Scientist: The target is a (2Fe-2S)-binding protein from Spirochaetota: MPGITLTYVDGRRVEFEASPVVSVLVAAQRAGVALRHDCGGKAACGTCRVRVESGVTSPKTDRERHRLEAVGAGADERLACQARAGSDLRLAASLALGGPAVPGEPEGGRA

The starting design is an 87-residue minibinder: SKKKTRKEAEEYFREFFERAEKEFGPFENIDVNDPKVQAFFIKFFKEVEEDEDLMDFLEEFLEENNPEAADVIAKMFIEYYQWLAKQ

Predicted structure:
């Protein structure tokens, strides 16, 4: 069973197991590990972005590629809702658990 | 081309798993490192990865029907992803 090490933006680290037949996000949810997923795992928001520091993953999906481009993700980033583990993985969450969805998202001026 | 129903996906998996057992015997005895086994499963992995409905239903099907098949399929996915990474 692949083992995931996930480092959050604040430096905290958690470990959990991920079956290769489920996404990293589903594996985290099953293990009670928090991982941001504002759209509910639909590849529609990009808040589940993780940077792959080491390991082998499934290929990127078409929806994932389009979303990663739309949010300006780096080349080593995946959507945890789309990626599946093919080995032990070391991942870093790209966004804080409560932060804004994308860089530059508007915050001001609302009534 | 169209979204698959759960029943259509289950029929697809049963047909594939029956063919696999006919060719290689019971799943508990399948050697995931055998090149013939790997070649037989590679078409399945491509089809399942290209079809989100199949992938979504595969986990549920394995959990409900055959834990030995679930273990073999997980090991085969690991080998497949690692093989792709070396290409």
């Amino acid at each position: 069973m692949p083992g995931i090490t996930l480092t959050y933006v604040d430096g905290r680290r958690v470990e959990f197991e991920a079956s290769p037949v489920v996404s990293v996000l589903v594996a985290a949810q099953r293990a009670g590990v928090a991982l941001r997923h504002d759209c509910g795992g639909k590849a529609a928001c990009g808040t589940c972005r993780v940077r792959v520091e080491s390991g082998v993953t499934s290929p990127k999906t078409d929806r994932e590629r389009h979303r990663l481009e739309a949010v300006g993700a780096g080349a080593d980033e995946r959507l945890a809702c789309q990626a599946r583990a093919g080995s032990d993985l070391r991942l870093a969450a790209s966004l804080a658990l409560g932060g804004p969805a994308v860089p530059g998202e508007p915050e001001g001026g609302r009534a | 081309s169209k979204k698959k129903t759960r029943k259509e996906a289950e029929e697809y998996f049963r047909e594939f798993f029956e063919r696999a057992e006919k060719e290689f015997g019971p799943f508990e005895n399948i050697d995931v490192n055998d090149p013939k086994v790997q070649a037989f499963f590679i078409k399945f992995f491509k089809e399942v990865e290209e079809d989100e409905d199949l992938m979504d239903f595969l986990e549920e099907f394995l959990e409900e029907n055959n834990p030995e098949a679930a273990d073999v399929i997980a090991k085969m996915f690991i080998e497949y992803y690692q093989w792709l990474a070396k290409q």

Where do they meet?

Colleague: Every structure and outcome here is a computed prediction, with no measurement behind it. The binder's fourth helix lies across target loops bearing Pro20, Val21, Pro59 and Gly86. Nearby, binder glutamates form salt bridges with target Arg30 and Arg63.

Scientist: In the first round, is the effect of Glu63Ala/Phe77Asp on affinity positive, negative, or null?

Colleague: Strongly negative, by prediction. Binder Glu63 pairs with target Arg30, and binder Phe77 rests on target Pro20 and Val21, but the variant has no reliable placement. A charge beside that nonpolar patch may be costly, though neither mutation is isolated.

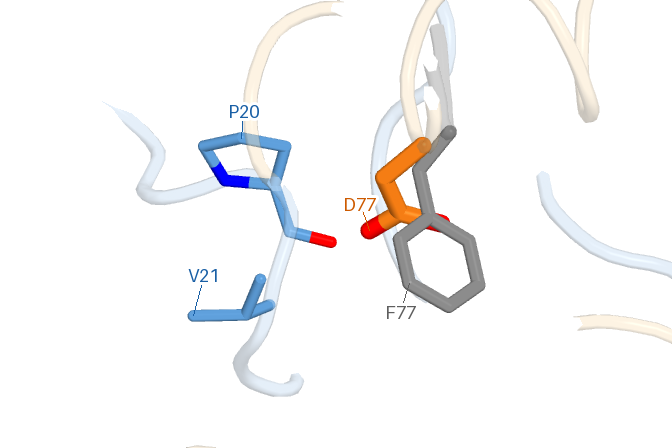
Phe77Asp beside target Pro20 and Val21, with the old side chain gray, the new orange and target residues blue. Here and below, any dashes link polar atoms that lie close in one sampled model; the text goes by what most predictions agree on, which may be fewer bonds.

Scientist: Is Glu52Asp favourable or unfavourable for binding?

Colleague: Neither; it is predicted to be neutral. The shorter acid keeps the contact and salt bridge with target Arg63.

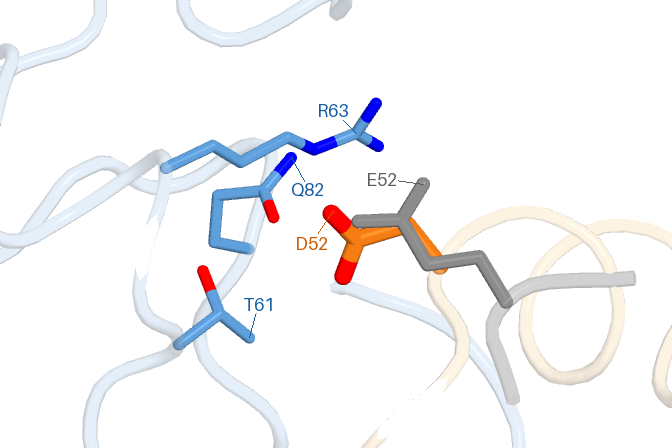
Glu52Asp with target Thr61, Arg63 and Gln82.

Scientist: Can Glu49Asp/Glu52Trp out-bind the baseline?

Colleague: No, the prediction is a tie. Binder Asp49 only grazes target Pro59, where glutamate sits snugly. Binder Trp52 trades the salt bridge for packing against target Thr61, Arg63, Gln82 and Arg84, so gains may offset losses.

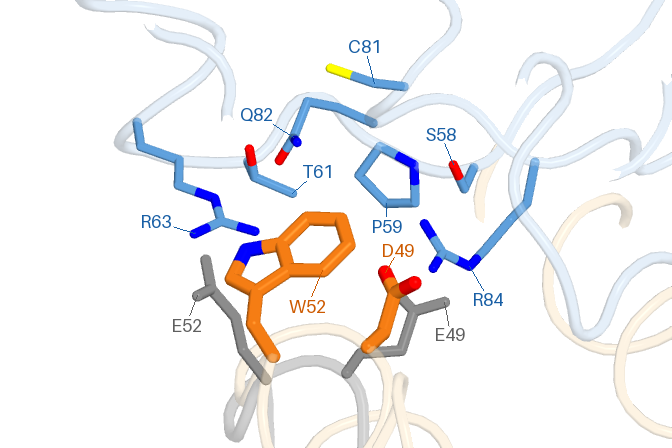
Glu49Asp/Glu52Trp with target Pro59, Thr61, Arg63 and Arg84.

Scientist: Up, down, or flat: binding after Ile78Met?

Colleague: Flat, as modelled. Methionine keeps this fourth-helix position against target Pro2 and Pro20 and also reaches Gly86, without evident benefit.

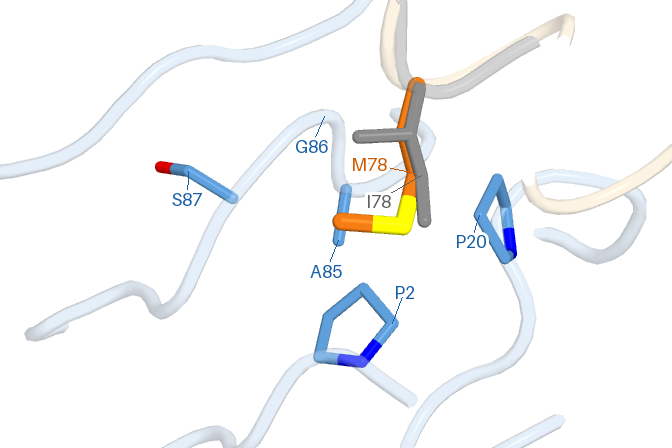
Ile78Met with target Pro2, Pro20 and Gly86.

Scientist: Does Glu52Asp/Gln82Leu enhance binding?

Colleague: No, it reduces predicted binding. Binder Gln82's hydrogen bond to the target Gly86 backbone gives way to leucine against target Val56, while binder Asp52 only skims target Thr61 and Arg63. Since Glu52Asp alone is neutral, the lost hydrogen bond is a plausible cause.

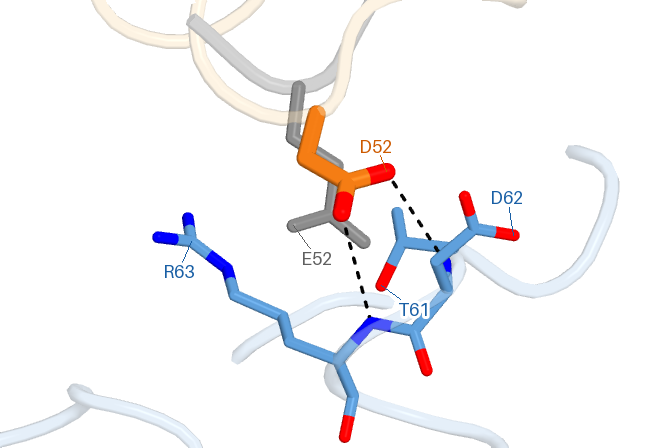
Glu52Asp near target Thr61, Asp62 and Arg63, with the old binder overlaid on the new pose.

Scientist: Is the effect of Glu49Lys/Glu52Lys positive, negative, or null?

Colleague: Negative for computed affinity. The glutamates touch target Pro59 and Arg63, whereas neither lysine holds a contact. The target's arginines probably repel the added positive charges.

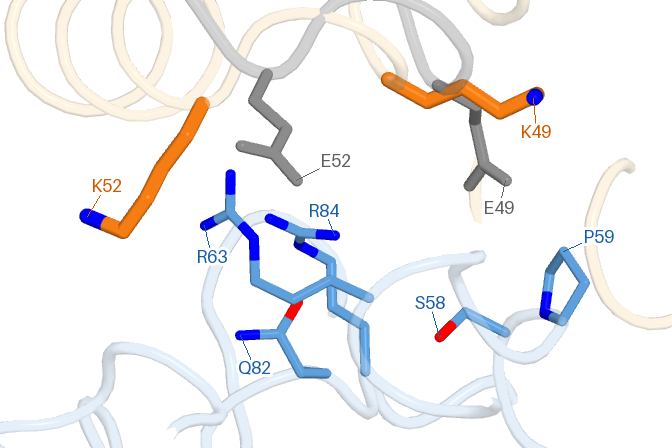
Glu49Lys/Glu52Lys with target Pro59, Arg63 and Arg84.

Scientist: Is Glu49Met/Ile78Ala favourable or unfavourable?

Colleague: Favourable in the prediction, so it replaces the start as the baseline. Binder Met49 offers target Pro59 a nonpolar partner, and binder Ala78 touches target Pro20 and Gly86, leaving Pro2. Binder Tyr81 gains contact with target Pro20 and Thr57, plus a hydrogen bond to the Pro20 backbone. Perhaps the helix settles closer, outweighing losses that include Tyr81's contact with target Pro59 and binder Glu63's salt bridge. Neither mutation can be credited alone.

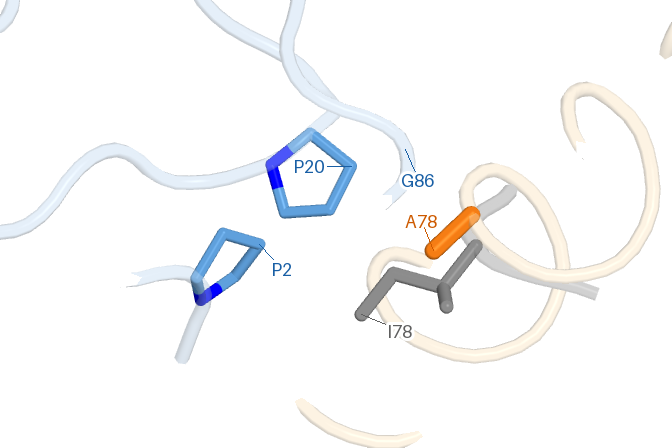
Ile78Ala with target Pro2, Pro20 and Gly86.

Scientist: Can Phe61Tyr out-bind this baseline?

Colleague: No, it is expected to tie. Neither ring at this third-helix position steadily engages the target, and phenylalanine stays.

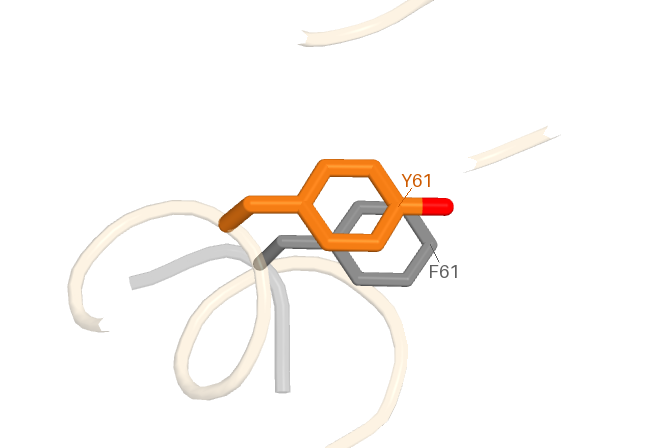
Phe61Tyr, with no target residue close enough to draw.

Scientist: Up, down, or flat after Asn66Arg?

Colleague: Predicted binding goes up, and the mutation is kept. This binder loop position has no lasting target contact before or after, so the contacts don't explain the gain.

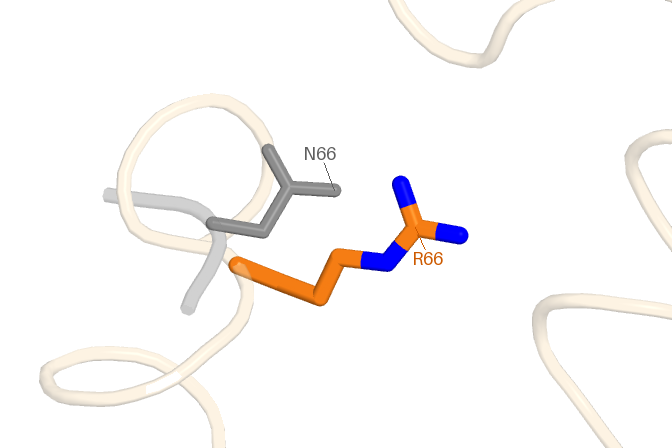
Asn66Arg, with no target residue within drawing range.

Scientist: Does Phe77Ala enhance binding?

Colleague: Yes, it enhances modelled binding and joins the baseline. The ring leans on target Val21, while alanine only brushes Pro20 and Val21. Elsewhere, binder Asp53 gains a salt bridge with target Arg63, and binder Tyr81 regains target Pro59. Removing bulk may let the whole binder seat better.

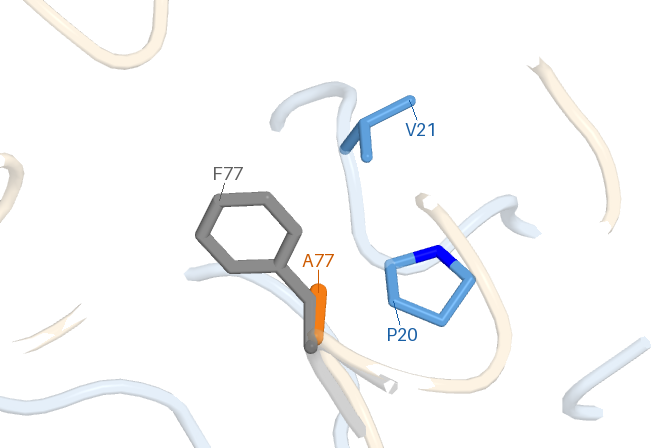
Phe77Ala with target Pro20 and Val21.

Scientist: Is the effect of Glu52Gln positive, negative, or null?

Colleague: Negative, the prediction says. By now binder Glu52 both pairs with target Arg63 and hydrogen-bonds to the backbone of target Asp62 and Arg63. Glutamine keeps only a contact with target Thr61. The two are similar in size, suggesting that charge matters.

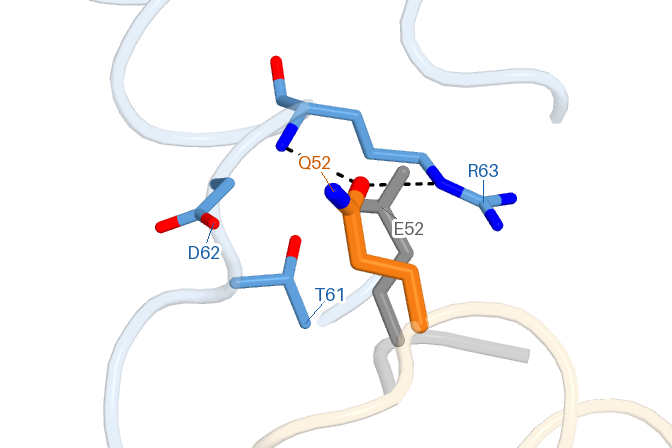
Glu52Gln with target Thr61, Asp62 and Arg63.

Scientist: Is Asp56Trp favourable or unfavourable?

Colleague: Unfavourable for predicted binding. Binder Asp56, on the third helix, bridges target Arg63 and Arg84. Tryptophan finds no stable contact, so nothing seems to repay those lost salt bridges.

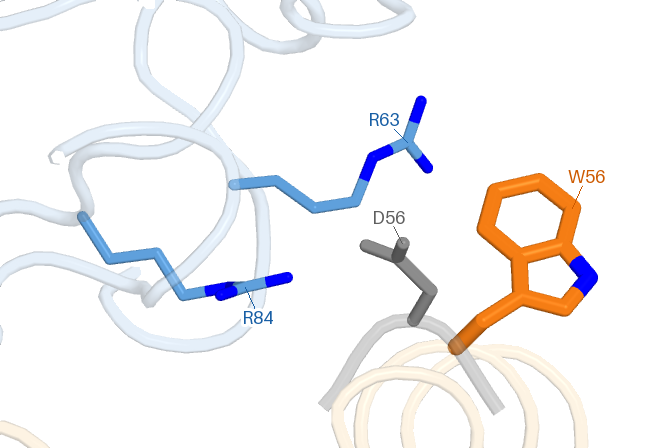
Asp56Trp with target Arg63 and Arg84.

Scientist: Can Ala77Tyr out-bind the baseline?

Colleague: No, it is predicted to fall short. Tyrosine restores packing against target Val21, but binder Glu52 loses its hold on target Thr61 and the Asp62 backbone. Bulk here may disturb the fit farther along.

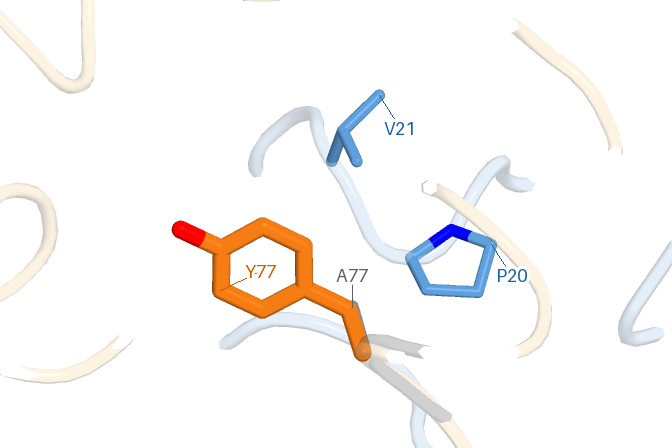
Ala77Tyr with target Pro20 and Val21.

Scientist: Up, down, or flat after Ala77Ile/Ala78Ser?

Colleague: Computed binding is far down. Binder Ile77 presses on target Pro20, and binder Ser78 adds a hydrogen bond to the target Gly86 backbone, yet binder Asp53 loses its salt bridge with target Arg63. Bulk at 77 may again interfere, though serine could share the blame.

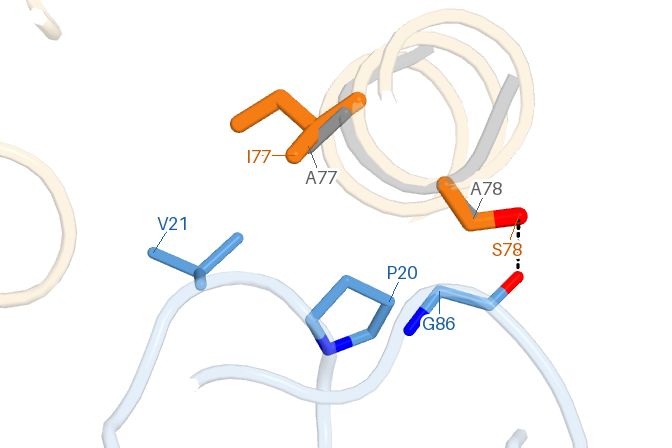
Ala77Ile/Ala78Ser with target Pro20, Val21 and Gly86.

Scientist: Does Glu52Asp/Glu59Ala enhance binding?

Colleague: Yes, by prediction, and both mutations carry forward. Binder Asp52 loses the salt bridge but keeps the hydrogen bonds, nestles against target Asp62, and bonds through its own backbone to target Arg63. Binder Ala59 keeps target Val21 while giving up Val22 and Arg30. Glu52Asp alone is neutral on the starting design, so the gain could reflect Ala59, the pairing or the changed background.

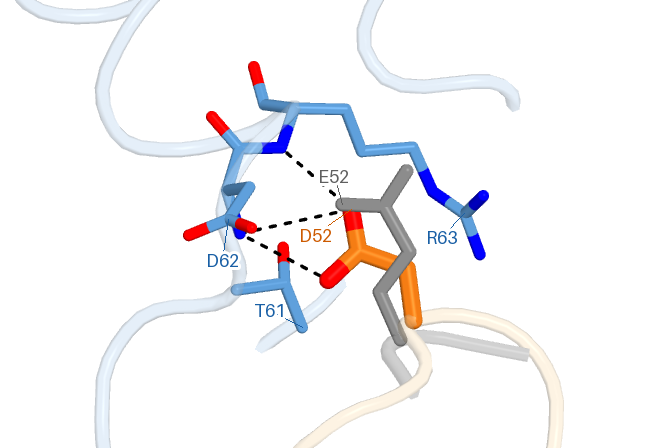
Glu52Asp with target Thr61, Asp62 and Arg63.

Scientist: Is the effect of Asp52His/Met55Trp positive, negative, or null?

Colleague: Negative for expected affinity. Binder His52 touches target Arg63 but loses the hydrogen bonds. Binder Trp55 gains a backbone hydrogen bond with target Arg84 but leaves Val21, and binder Asp53 and Asp56 each lose a salt bridge. Together, the mutations seem to unsettle the acidic cluster.

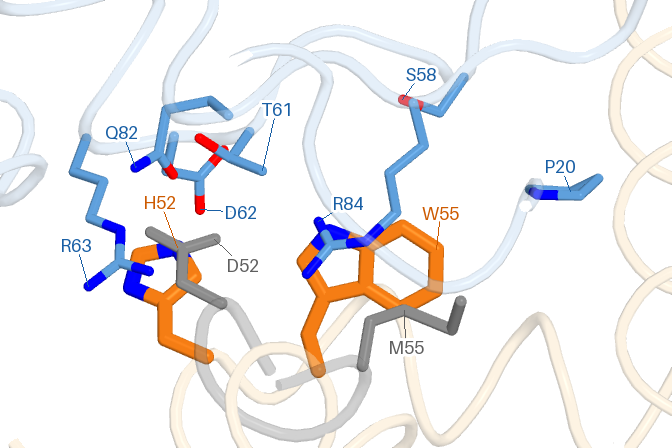
Asp52His/Met55Trp with target Thr61, Asp62, Arg63 and Arg84.

Scientist: Which design is best overall?

Colleague: The one carrying Glu49Met/Glu52Asp/Glu59Ala/Asn66Arg/Phe77Ala/Ile78Ala, predicted to bind far better than the start, with a confidently modelled interface: SKKKTRKEAEEYFREFFERAEKEFGPFENIDVNDPKVQAFFIKFFKEVMEDDDLMDFLAEFLEENRPEAADVIAKMAAEYYQWLAKQ

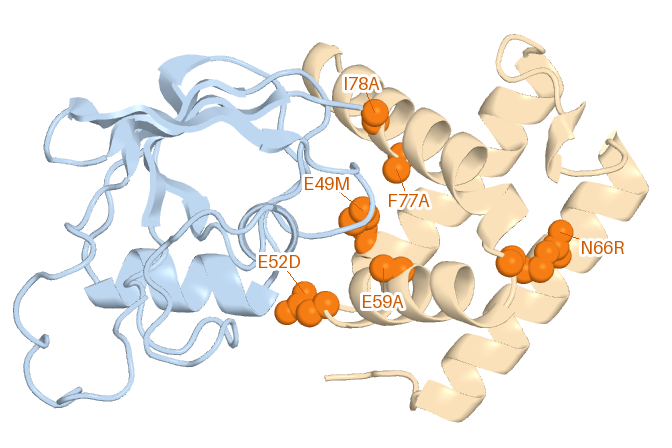
The final complex, with the target pale blue, the binder pale orange and side chains that differ from the start as orange spheres.

Scientist: So what does this target want from a binder?

Colleague: The predictions favour acids at binder positions 52, 53 and 56, facing target Arg63, Arg84 and the backbone around Asp62. They also favour alanine at 77 and, as a pair, alanine at 78 with methionine at 49, against target Pro20 and Pro59 respectively. Binder Tyr81 spreads its ring across the target loops, though no round tests it, and binder Gln82 supplies a hydrogen bond to target Gly86 that seems worth keeping.

They disfavour lysines together at 49 and 52, removing the acids at 52 or 56 once that cluster forms, and restoring bulk at 77. Beside target Pro20 and Val21, small side chains appear to let the rest of the interface fit better.